Q: A tryptophan lies beside a histidine on one helix of the site. What protein is this, and what is the binder?

A: The target is a VapC family toxin from a Corynebacterium type II toxin-antitoxin system, and the design is a 65-residue minibinder. All structures and binding effects here are computed predictions, not experimental findings.

Q: Then here is the target: MIIADTNVISEVMKPTPDKQVLQWWHRTTAETVAITAMTLSELHAGIMLLPDGHRRDSLAKALHTSLQNQVVIPFDAQAAFQFGVVVSRRRQLGKPISTVDAQIAATCRAYSATCATGNIKDFSDTGVTLLNPREE

And the starting binder, our initial working design: MIEDMTAEELFDRLQRALDADLPELEPIKGPLRFSLAYQREDYRETGDREAVVEFFEAVKEVLRQ

The predicted pose of the binder on its target:
């Protein structure tokens, strides 16, 4: 299983996505690429912060439609017991990790999943196997 | 052929492909539905047909893989 971080799925959802990332997503097959509920909330919050109007409403509807067949992994108790491990490891190394990235990494640990990210440093030393779509 | 198509014709062609049950699109179908909506909204505000062409060409290139 591969879990894409927020930046990877955001890239393929742009109006002009990076071709290397789009090609990677296409050949990796949708059945094996998941996102977390944390990533979904970041995507949705980004749209809801847009001004009221046709654009915001259209993109909110499109997000819902685009994710109907997307595997979205909840942040469950199994992942919660990995969260403290991730945060503790990064703090001990003087490399604090954001709450959202720690929750993504914890979910990856709980499911023995590879994290696809363009920002390897954001997830280093979390005990998660990392993959950069731009280098594949 | 793409040179002769309006932005709306390009949007309609991609929308029909995404609405069809095409196995070659299935891996990227979800993200592409959003990208298409995003590009439509950008085009509504800018009229930038060239950006629409670039998006269509990017999708077409990926599908040749």
């Amino acid at each position: 299983m591969i879990i894409a971080d927020t930046n990877v799925i955001s890239e393929v959802m742009k109006p002009t996505p990076d071709k290397q990332v789009l090609q990677w997503w296409h050949r990796t097959t949708a059945e094996t690429v998941a996102i977390t509920a944390m990533t979904l909330s970041e995507l949705h919050a980004g749209i809801m912060l847009l001004p009221d109007g046709h654009r915001r409403d259209s993109l909110a509807k499109a997000l819902h439609t685009s994710l109907q067949n997307q595997v979205v992994i909840p942040f469950d108790a199994q992942a919660a017991f990995q969260f403290g491990v991730v945060v503790s490891r990064r703090r001990q190394l003087g490399k604090p990790i954001s709450t959202v990235d720690a929750q993504i990494a914890a979910t990856c640990r709980a499911y023995s999943a590879t994290c696809a990210t363009g920002n390897i440093k954001d997830f280093s030393d979390t005990g998660v196997t990392l993959l950069n779509p731009r280098e594949e | 052929m793409i040179e002769d198509m309006t932005a709306e014709e390009l949007f309609d062609r991609l929308q029909r492909a995404l609405d069809a049950d095409l196995p070659e699109l299935e891996p990227i179908k979800g993200p592409l539905r959003f990208s298409l909506a995003y590009q439509r909204e950008d085009y509504r505000e800018t009229g930038d047909r060239e950006a629409v062409v670039e998006f269509f060409e990017a999708v077409k290139e990926v599908l040749r893989q």

I was wondering whether p.Ser35Tyr makes it a weaker binder.

A: Yes, far weaker in the prediction. Ser35, on the binder's second helix, hydrogen-bonds to the backbone of target Val12, Met13 and Lys14. With tyrosine, the binder finds no reliable placement. The ring probably cannot fit so close to the target's main chain.

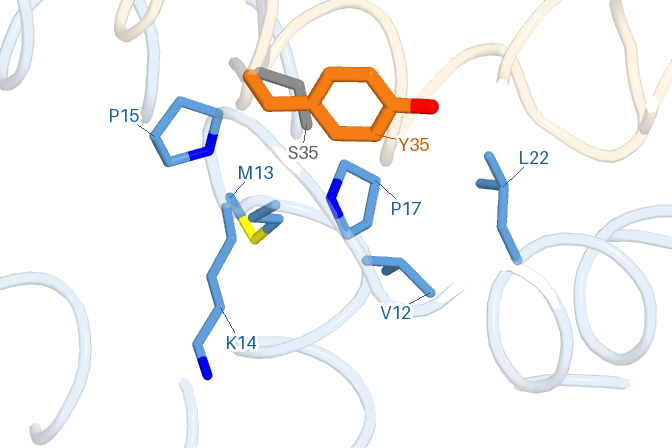
Overlay of p.Ser35Tyr near target Val12, Met13 and Lys14, with the old side chain gray, the new one orange and target residues blue. In every panel, a dashed line is a polar contact in that particular model; the text follows the consensus of the predictions, so the two can differ.

Q: Does p.Ser35Asn bind more tightly than the working design?

A: No, it is predicted to bind much less tightly. Serine's backbone bonds again give way to an uncertain complex. Asparagine can hydrogen-bond too, so polarity alone seems insufficient; serine's small size likely matters.

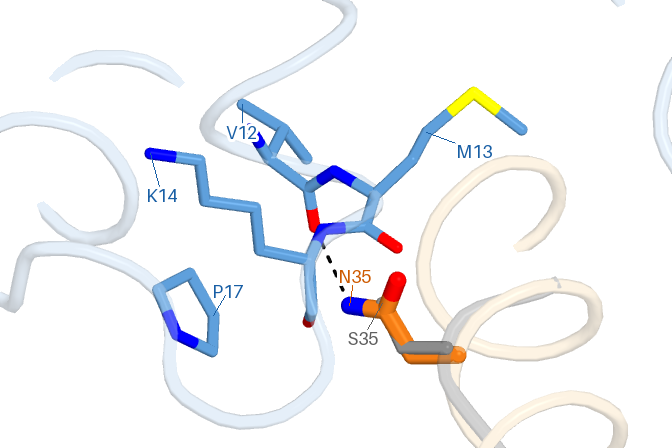
The p.Ser35Asn site with target Val12, Met13 and Lys14.

Q: How does p.Glu54Gln look for binding?

A: Unremarkable, with predicted binding about unchanged. Binder Glu54, on the third helix, only grazes target Thr16, and glutamine makes no lasting contact. Ser35's backbone bonds also drop out, without evident cost.

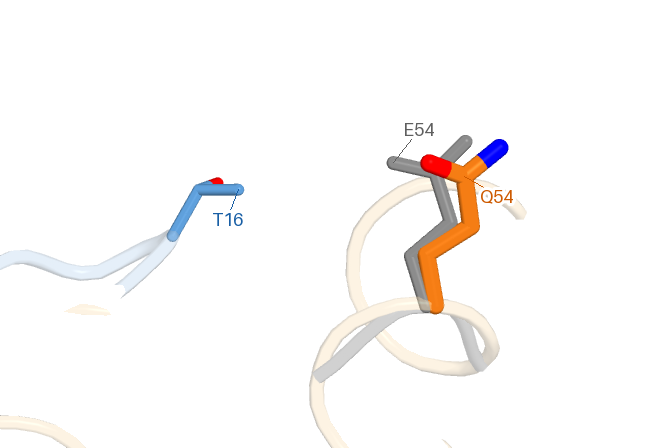
The p.Glu54Gln site with target Thr16.

Q: Would p.Val62Ala help or hurt the interaction?

A: Neither, really, as modelled. Binder Val62, on the third helix, rests against target Leu22, Gln23 and His26. With alanine the binder sits differently, and this residue just brushes target Leu49, so the tie does not show that valine's packing is dispensable.

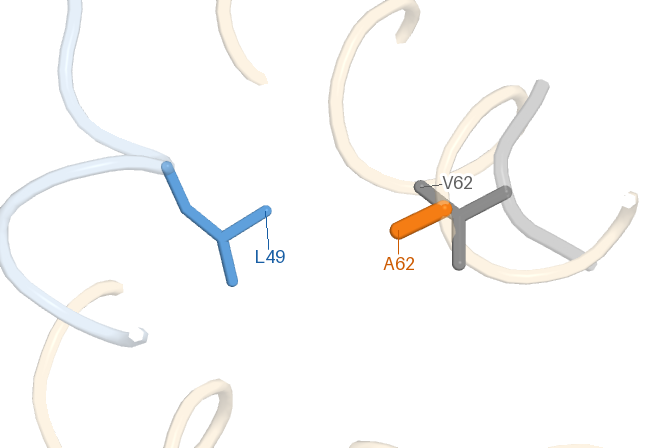
Overlay of p.Val62Ala near target Leu49.

Q: Should I prioritize p.Pro31Trp when choosing binders to make?

A: No, deprioritize it; predicted binding falls sharply. Binder Pro31, on the second helix, nestles against target Val12 and Trp25. Tryptophan leaves no dependable arrangement of the complex, presumably because its double ring overfills the space.

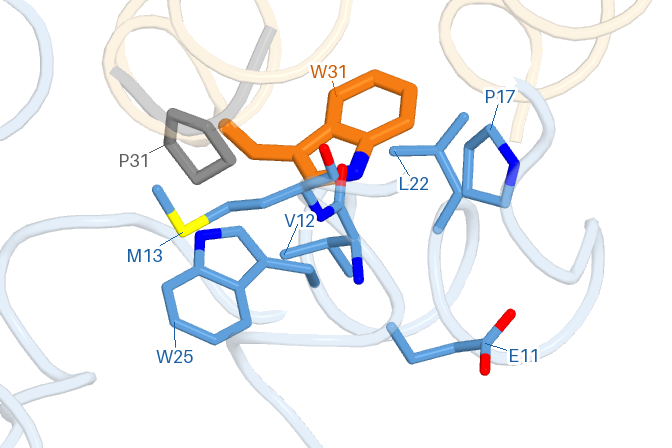
Overlay of p.Pro31Trp near target Val12, Met13 and Trp25.

Q: Might p.Ile28Asp make a weaker binder?

A: Yes, much weaker by prediction. Ile28, in the binder's loop, lies against target Trp25 and His26. Aspartate holds no stable contact, and the binder shifts position. A small charged group is likely a poor substitute for hydrocarbon against those rings.

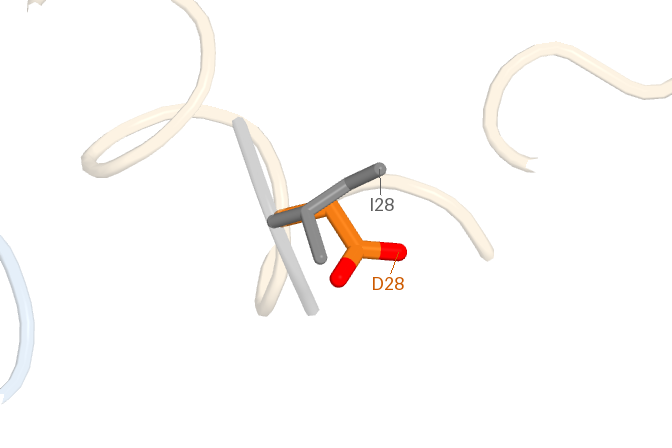
Overlay of p.Ile28Asp, with no target residue near enough to draw.

Q: Does p.Glu26Leu bind more tightly?

A: No, about as tightly in the model. Glu26, in the binder's loop, skims target Asn69. The leucine variant docks differently, skimming target Pro96 and Ser98 instead. Neither side chain engages much.

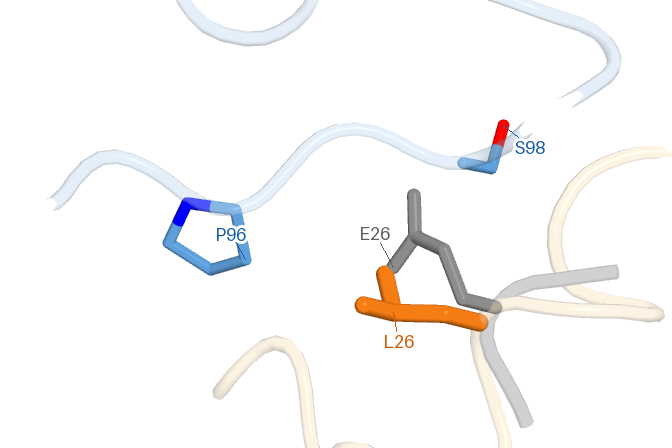
Overlay of p.Glu26Leu near target Pro96 and Ser98.

Q: How does p.Pro31His look?

A: Poor; predicted binding deteriorates. Histidine keeps proline's contacts with target Val12 and Trp25, adds Ile9 and Met13, and hydrogen-bonds to Gln70. Binder Arg44 also gains a bond to target His54. Despite these additions, burying a polar ring among oily side chains may cost more than it returns.

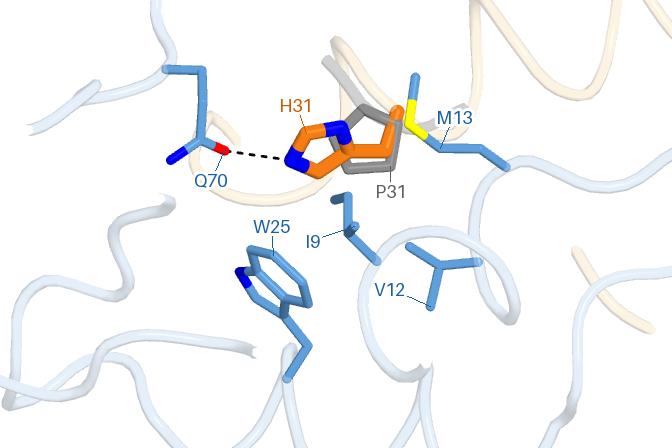
The p.Pro31His site with target Ile9, Val12, Met13, Trp25 and Gln70.

Q: Would p.Tyr38Ala help or hurt?

A: Help, according to the prediction. Tyr38, on the binder's second helix, lies against target Lys14, Pro15, Arg55 and Leu59, whereas alanine touches only Pro15. Lost contacts do not explain a gain, but perhaps the ring crowds the interface and a methyl group lets the helix settle. This becomes the working design.

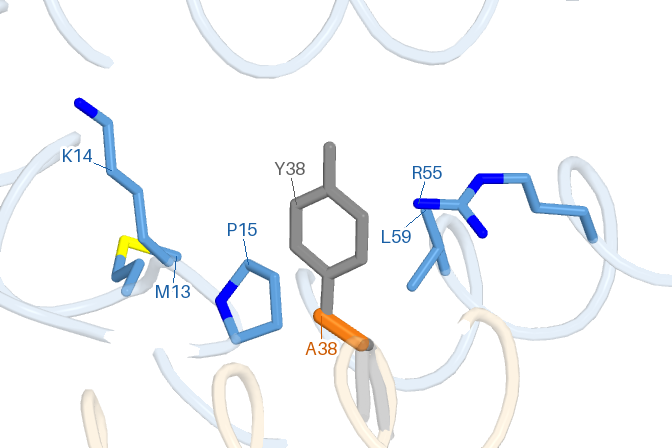
The p.Tyr38Ala site with target Lys14, Pro15, Arg55 and Leu59.

Q: Should I prioritize p.Glu41Val on that background?

A: No; predicted binding falls. Glu41, on the binder's second helix, hydrogen-bonds to target His54 and Ser58 while leaning on Arg55. Valine keeps only the Arg55 contact, having no polar tip to bond with. A new contact between binder Lys29 and target Asn69 apparently fails to compensate.

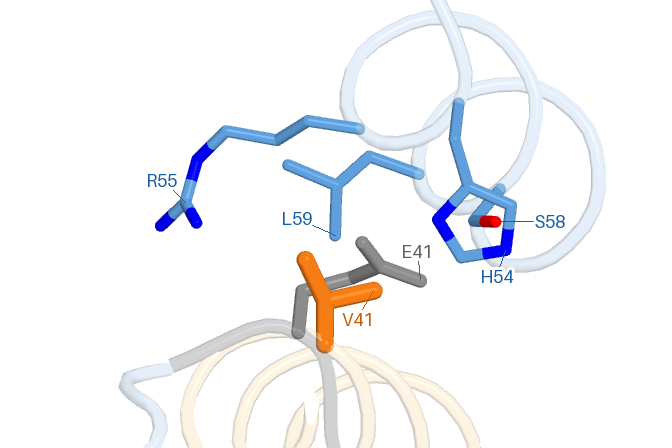
The p.Glu41Val site with target His54, Arg55 and Ser58.

Q: I wonder whether p.Pro31Leu weakens the binder.

A: Not weaker, just about equivalent in the prediction. Leucine extends proline's contacts from target Val12 and Trp25 to Ile9 and Met13. Binder Leu32 gains contact with target Leu22, while binder Pro27 loses its backbone bond to Trp25. This spot seems to accept a moderate aliphatic side chain more readily than either aromatic ring.

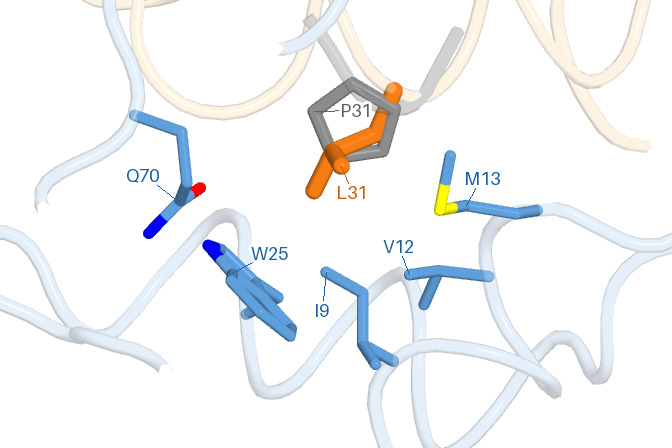
The p.Pro31Leu site with target Ile9, Val12, Met13 and Trp25.

Q: Does p.Phe34Met bind more tightly than the working design?

A: No, it is expected to bind about as tightly. Phe34, on the binder's second helix, sits among target Met13, Ile47, Leu59, Ala62 and Leu63. Methionine loses Ile47 and Leu59, but binder Arg33 now meets target Thr65 and Ser66, and binder Ser35 forms a main-chain bond with Met13. A flexible hydrophobic side chain appears adequate here.

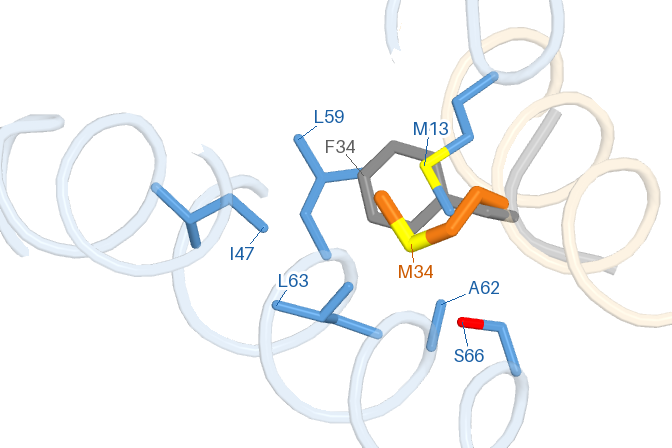
The p.Phe34Met site with target Met13, Ile47, Leu59, Ala62 and Leu63.

Q: How does p.Ala58Val look for binding?

A: Promising: predicted binding improves. Binder residue 58, on the third helix, touches target Lys19 before and after, and valine may cover more of the lysine's hydrocarbon stem. Binder Arg33 also gains contact with target Thr65, while binder Pro27 leaves target Thr29. The working design is now p.Tyr38Ala/p.Ala58Val.

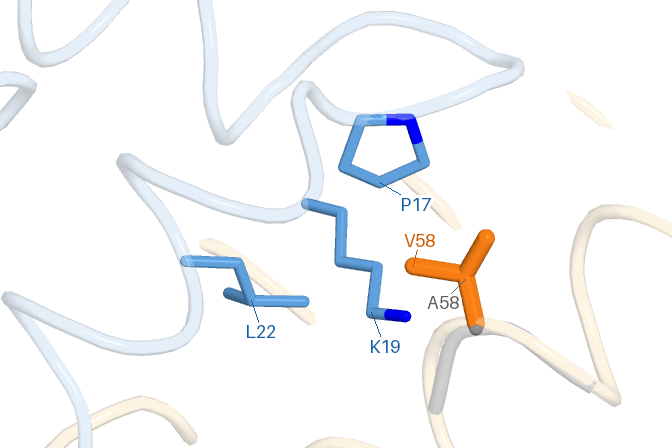
The p.Ala58Val site with target Pro17, Lys19 and Leu22.

Q: Would p.Leu25His help or hurt?

A: Hurt, as modelled. Neither side chain at this binder loop position keeps contact with the target, so the effect is probably indirect. Binder Glu24 and Pro27 let go of target His26, and binder Arg33 leaves target Thr65. Gains include a hydrogen bond from binder Glu26 to target His26 and a salt bridge from binder Glu61 to target Lys19. Leucine may help the loop hold its shape.

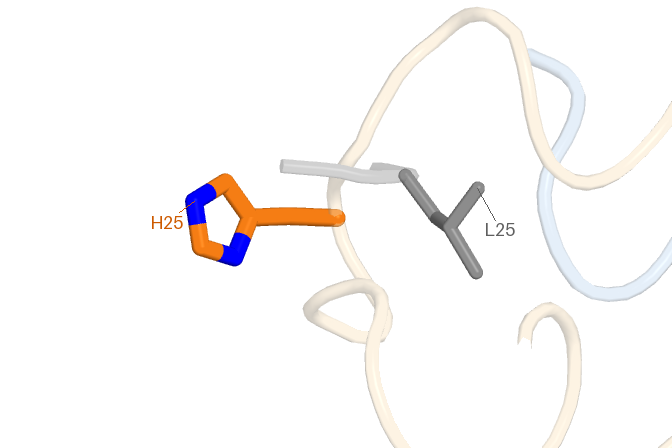
Overlay of p.Leu25His, with no target residue near enough to draw.

Q: Is p.Glu41Asp one to prioritize?

A: No; predicted binding drops steeply. Aspartate keeps the hydrogen bond to target Ser58 but loses His54 and the packing against Arg55. Binder Glu45 also loses its salt bridge to Arg55, though binder Pro27 regains target Thr29. Taken with valine, this suggests the position needs glutamate's reach as well as its polar tip.

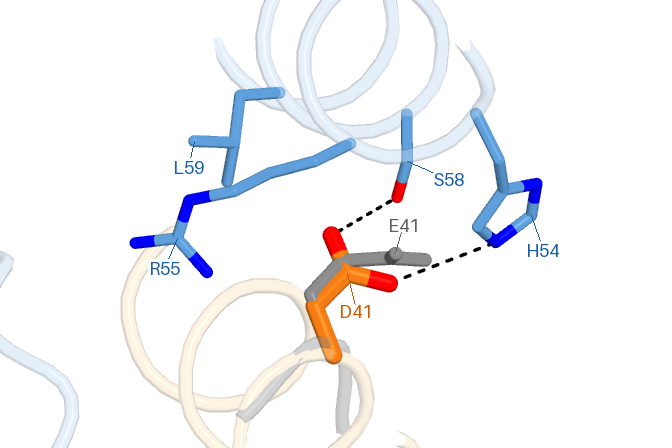
The p.Glu41Asp site with target His54, Arg55 and Ser58.

Q: Could you tell me if p.Glu24Leu makes a weaker binder?

A: Not weaker; the prediction is roughly level. This binder loop residue hydrogen-bonds to target His26 through its backbone, which leucine does equally well. That probably explains why the side chain matters little.

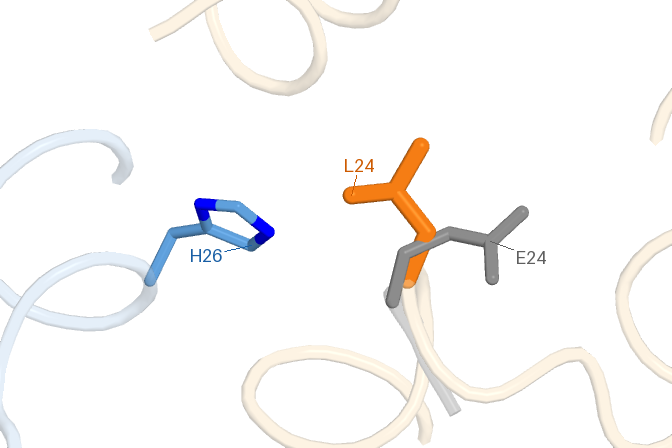
The p.Glu24Leu site with target His26.

Q: Does p.Gln39Glu bind more tightly?

A: No, far less tightly in the model. Gln39, on the binder's second helix, rests on target Pro15 and hydrogen-bonds to its backbone. With glutamate the binder relocates, and the residue only grazes target Leu50 and Pro51. Glutamine's amide can donate a hydrogen bond to a backbone carbonyl, while a charged carboxylate cannot, which likely accounts for the loss.

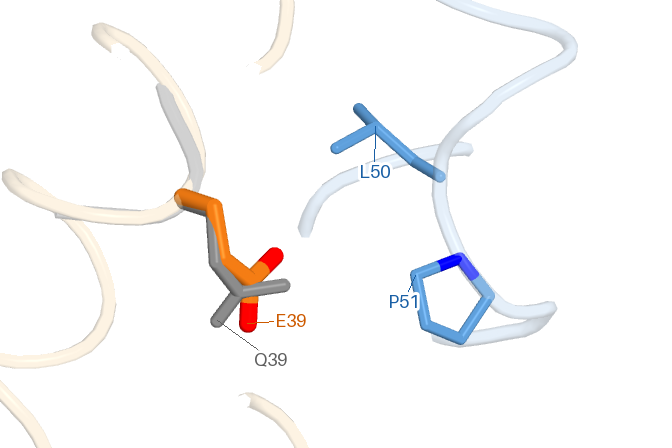
Overlay of p.Gln39Glu near target Leu50 and Pro51.

Q: How does p.Arg33Thr look?

A: Promising, with better predicted binding. Threonine, on the binder's second helix, keeps arginine's contacts with target Thr65 and Ser66. Binder Ser35 stops packing against target Met13 but recovers its hydrogen bonds to the backbone of Val12, Met13 and Lys14. The shorter side chain may seat the helix better, though those bonds vanish at no clear cost in p.Glu54Gln. This mutation is carried forward.

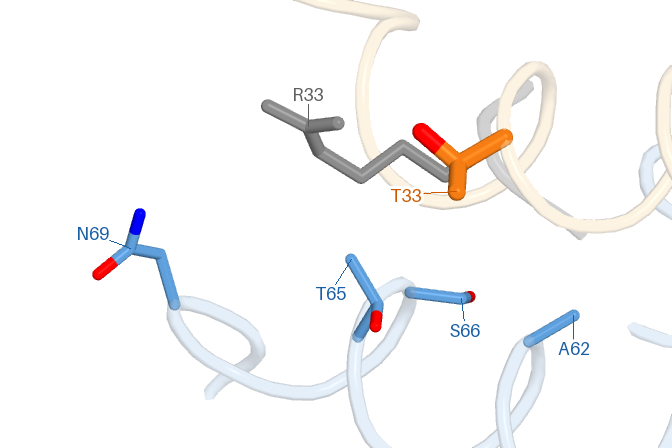
The p.Arg33Thr site with target Ala62, Thr65, Ser66 and Asn69.

Q: Which design is best overall?

A: It is p.Arg33Thr/p.Tyr38Ala/p.Ala58Val, predicted to bind far better than the start, with a confidently modelled interface.

Its sequence: MIEDMTAEELFDRLQRALDADLPELEPIKGPLTFSLAAQREDYRETGDREAVVEFFEVVKEVLRQ

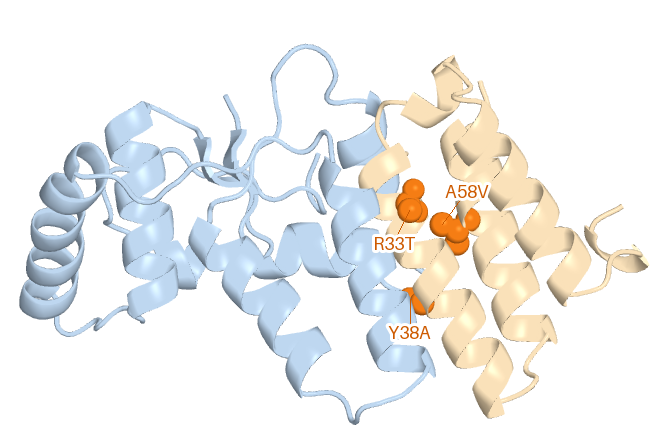
The whole final complex, with the target pale blue, the binder pale orange and side chains that differ from the start as orange spheres.

Q: What does this target want from a binder?

A: The predictions favor a second helix with closely sized side chains. On the binder, that means small Ser35 and the amide of Gln39 facing the target's backbone from Val12 to Pro15, and long, acidic Glu41 reaching target His54 and Ser58. Binder Asp42 and Glu45 pair with target Arg55, though neither is tested by mutation. Compact residues are favored at binder positions 33 and 38.

They also favor hydrophobic binder residues: Ile28 against target Trp25 and His26, proline or leucine at 31, phenylalanine or methionine at 34, and valine at 58 against target Lys19. Binder positions 24, 26 and 54 look tolerant of the mutations tried.

The models argue against enlarging binder Ser35, shortening Glu41, putting an acid at 28 or 39, placing an aromatic ring at 31, or swapping Leu25 for histidine. Extra contacts alone do not ensure better predicted binding; here, fit seems to count for more.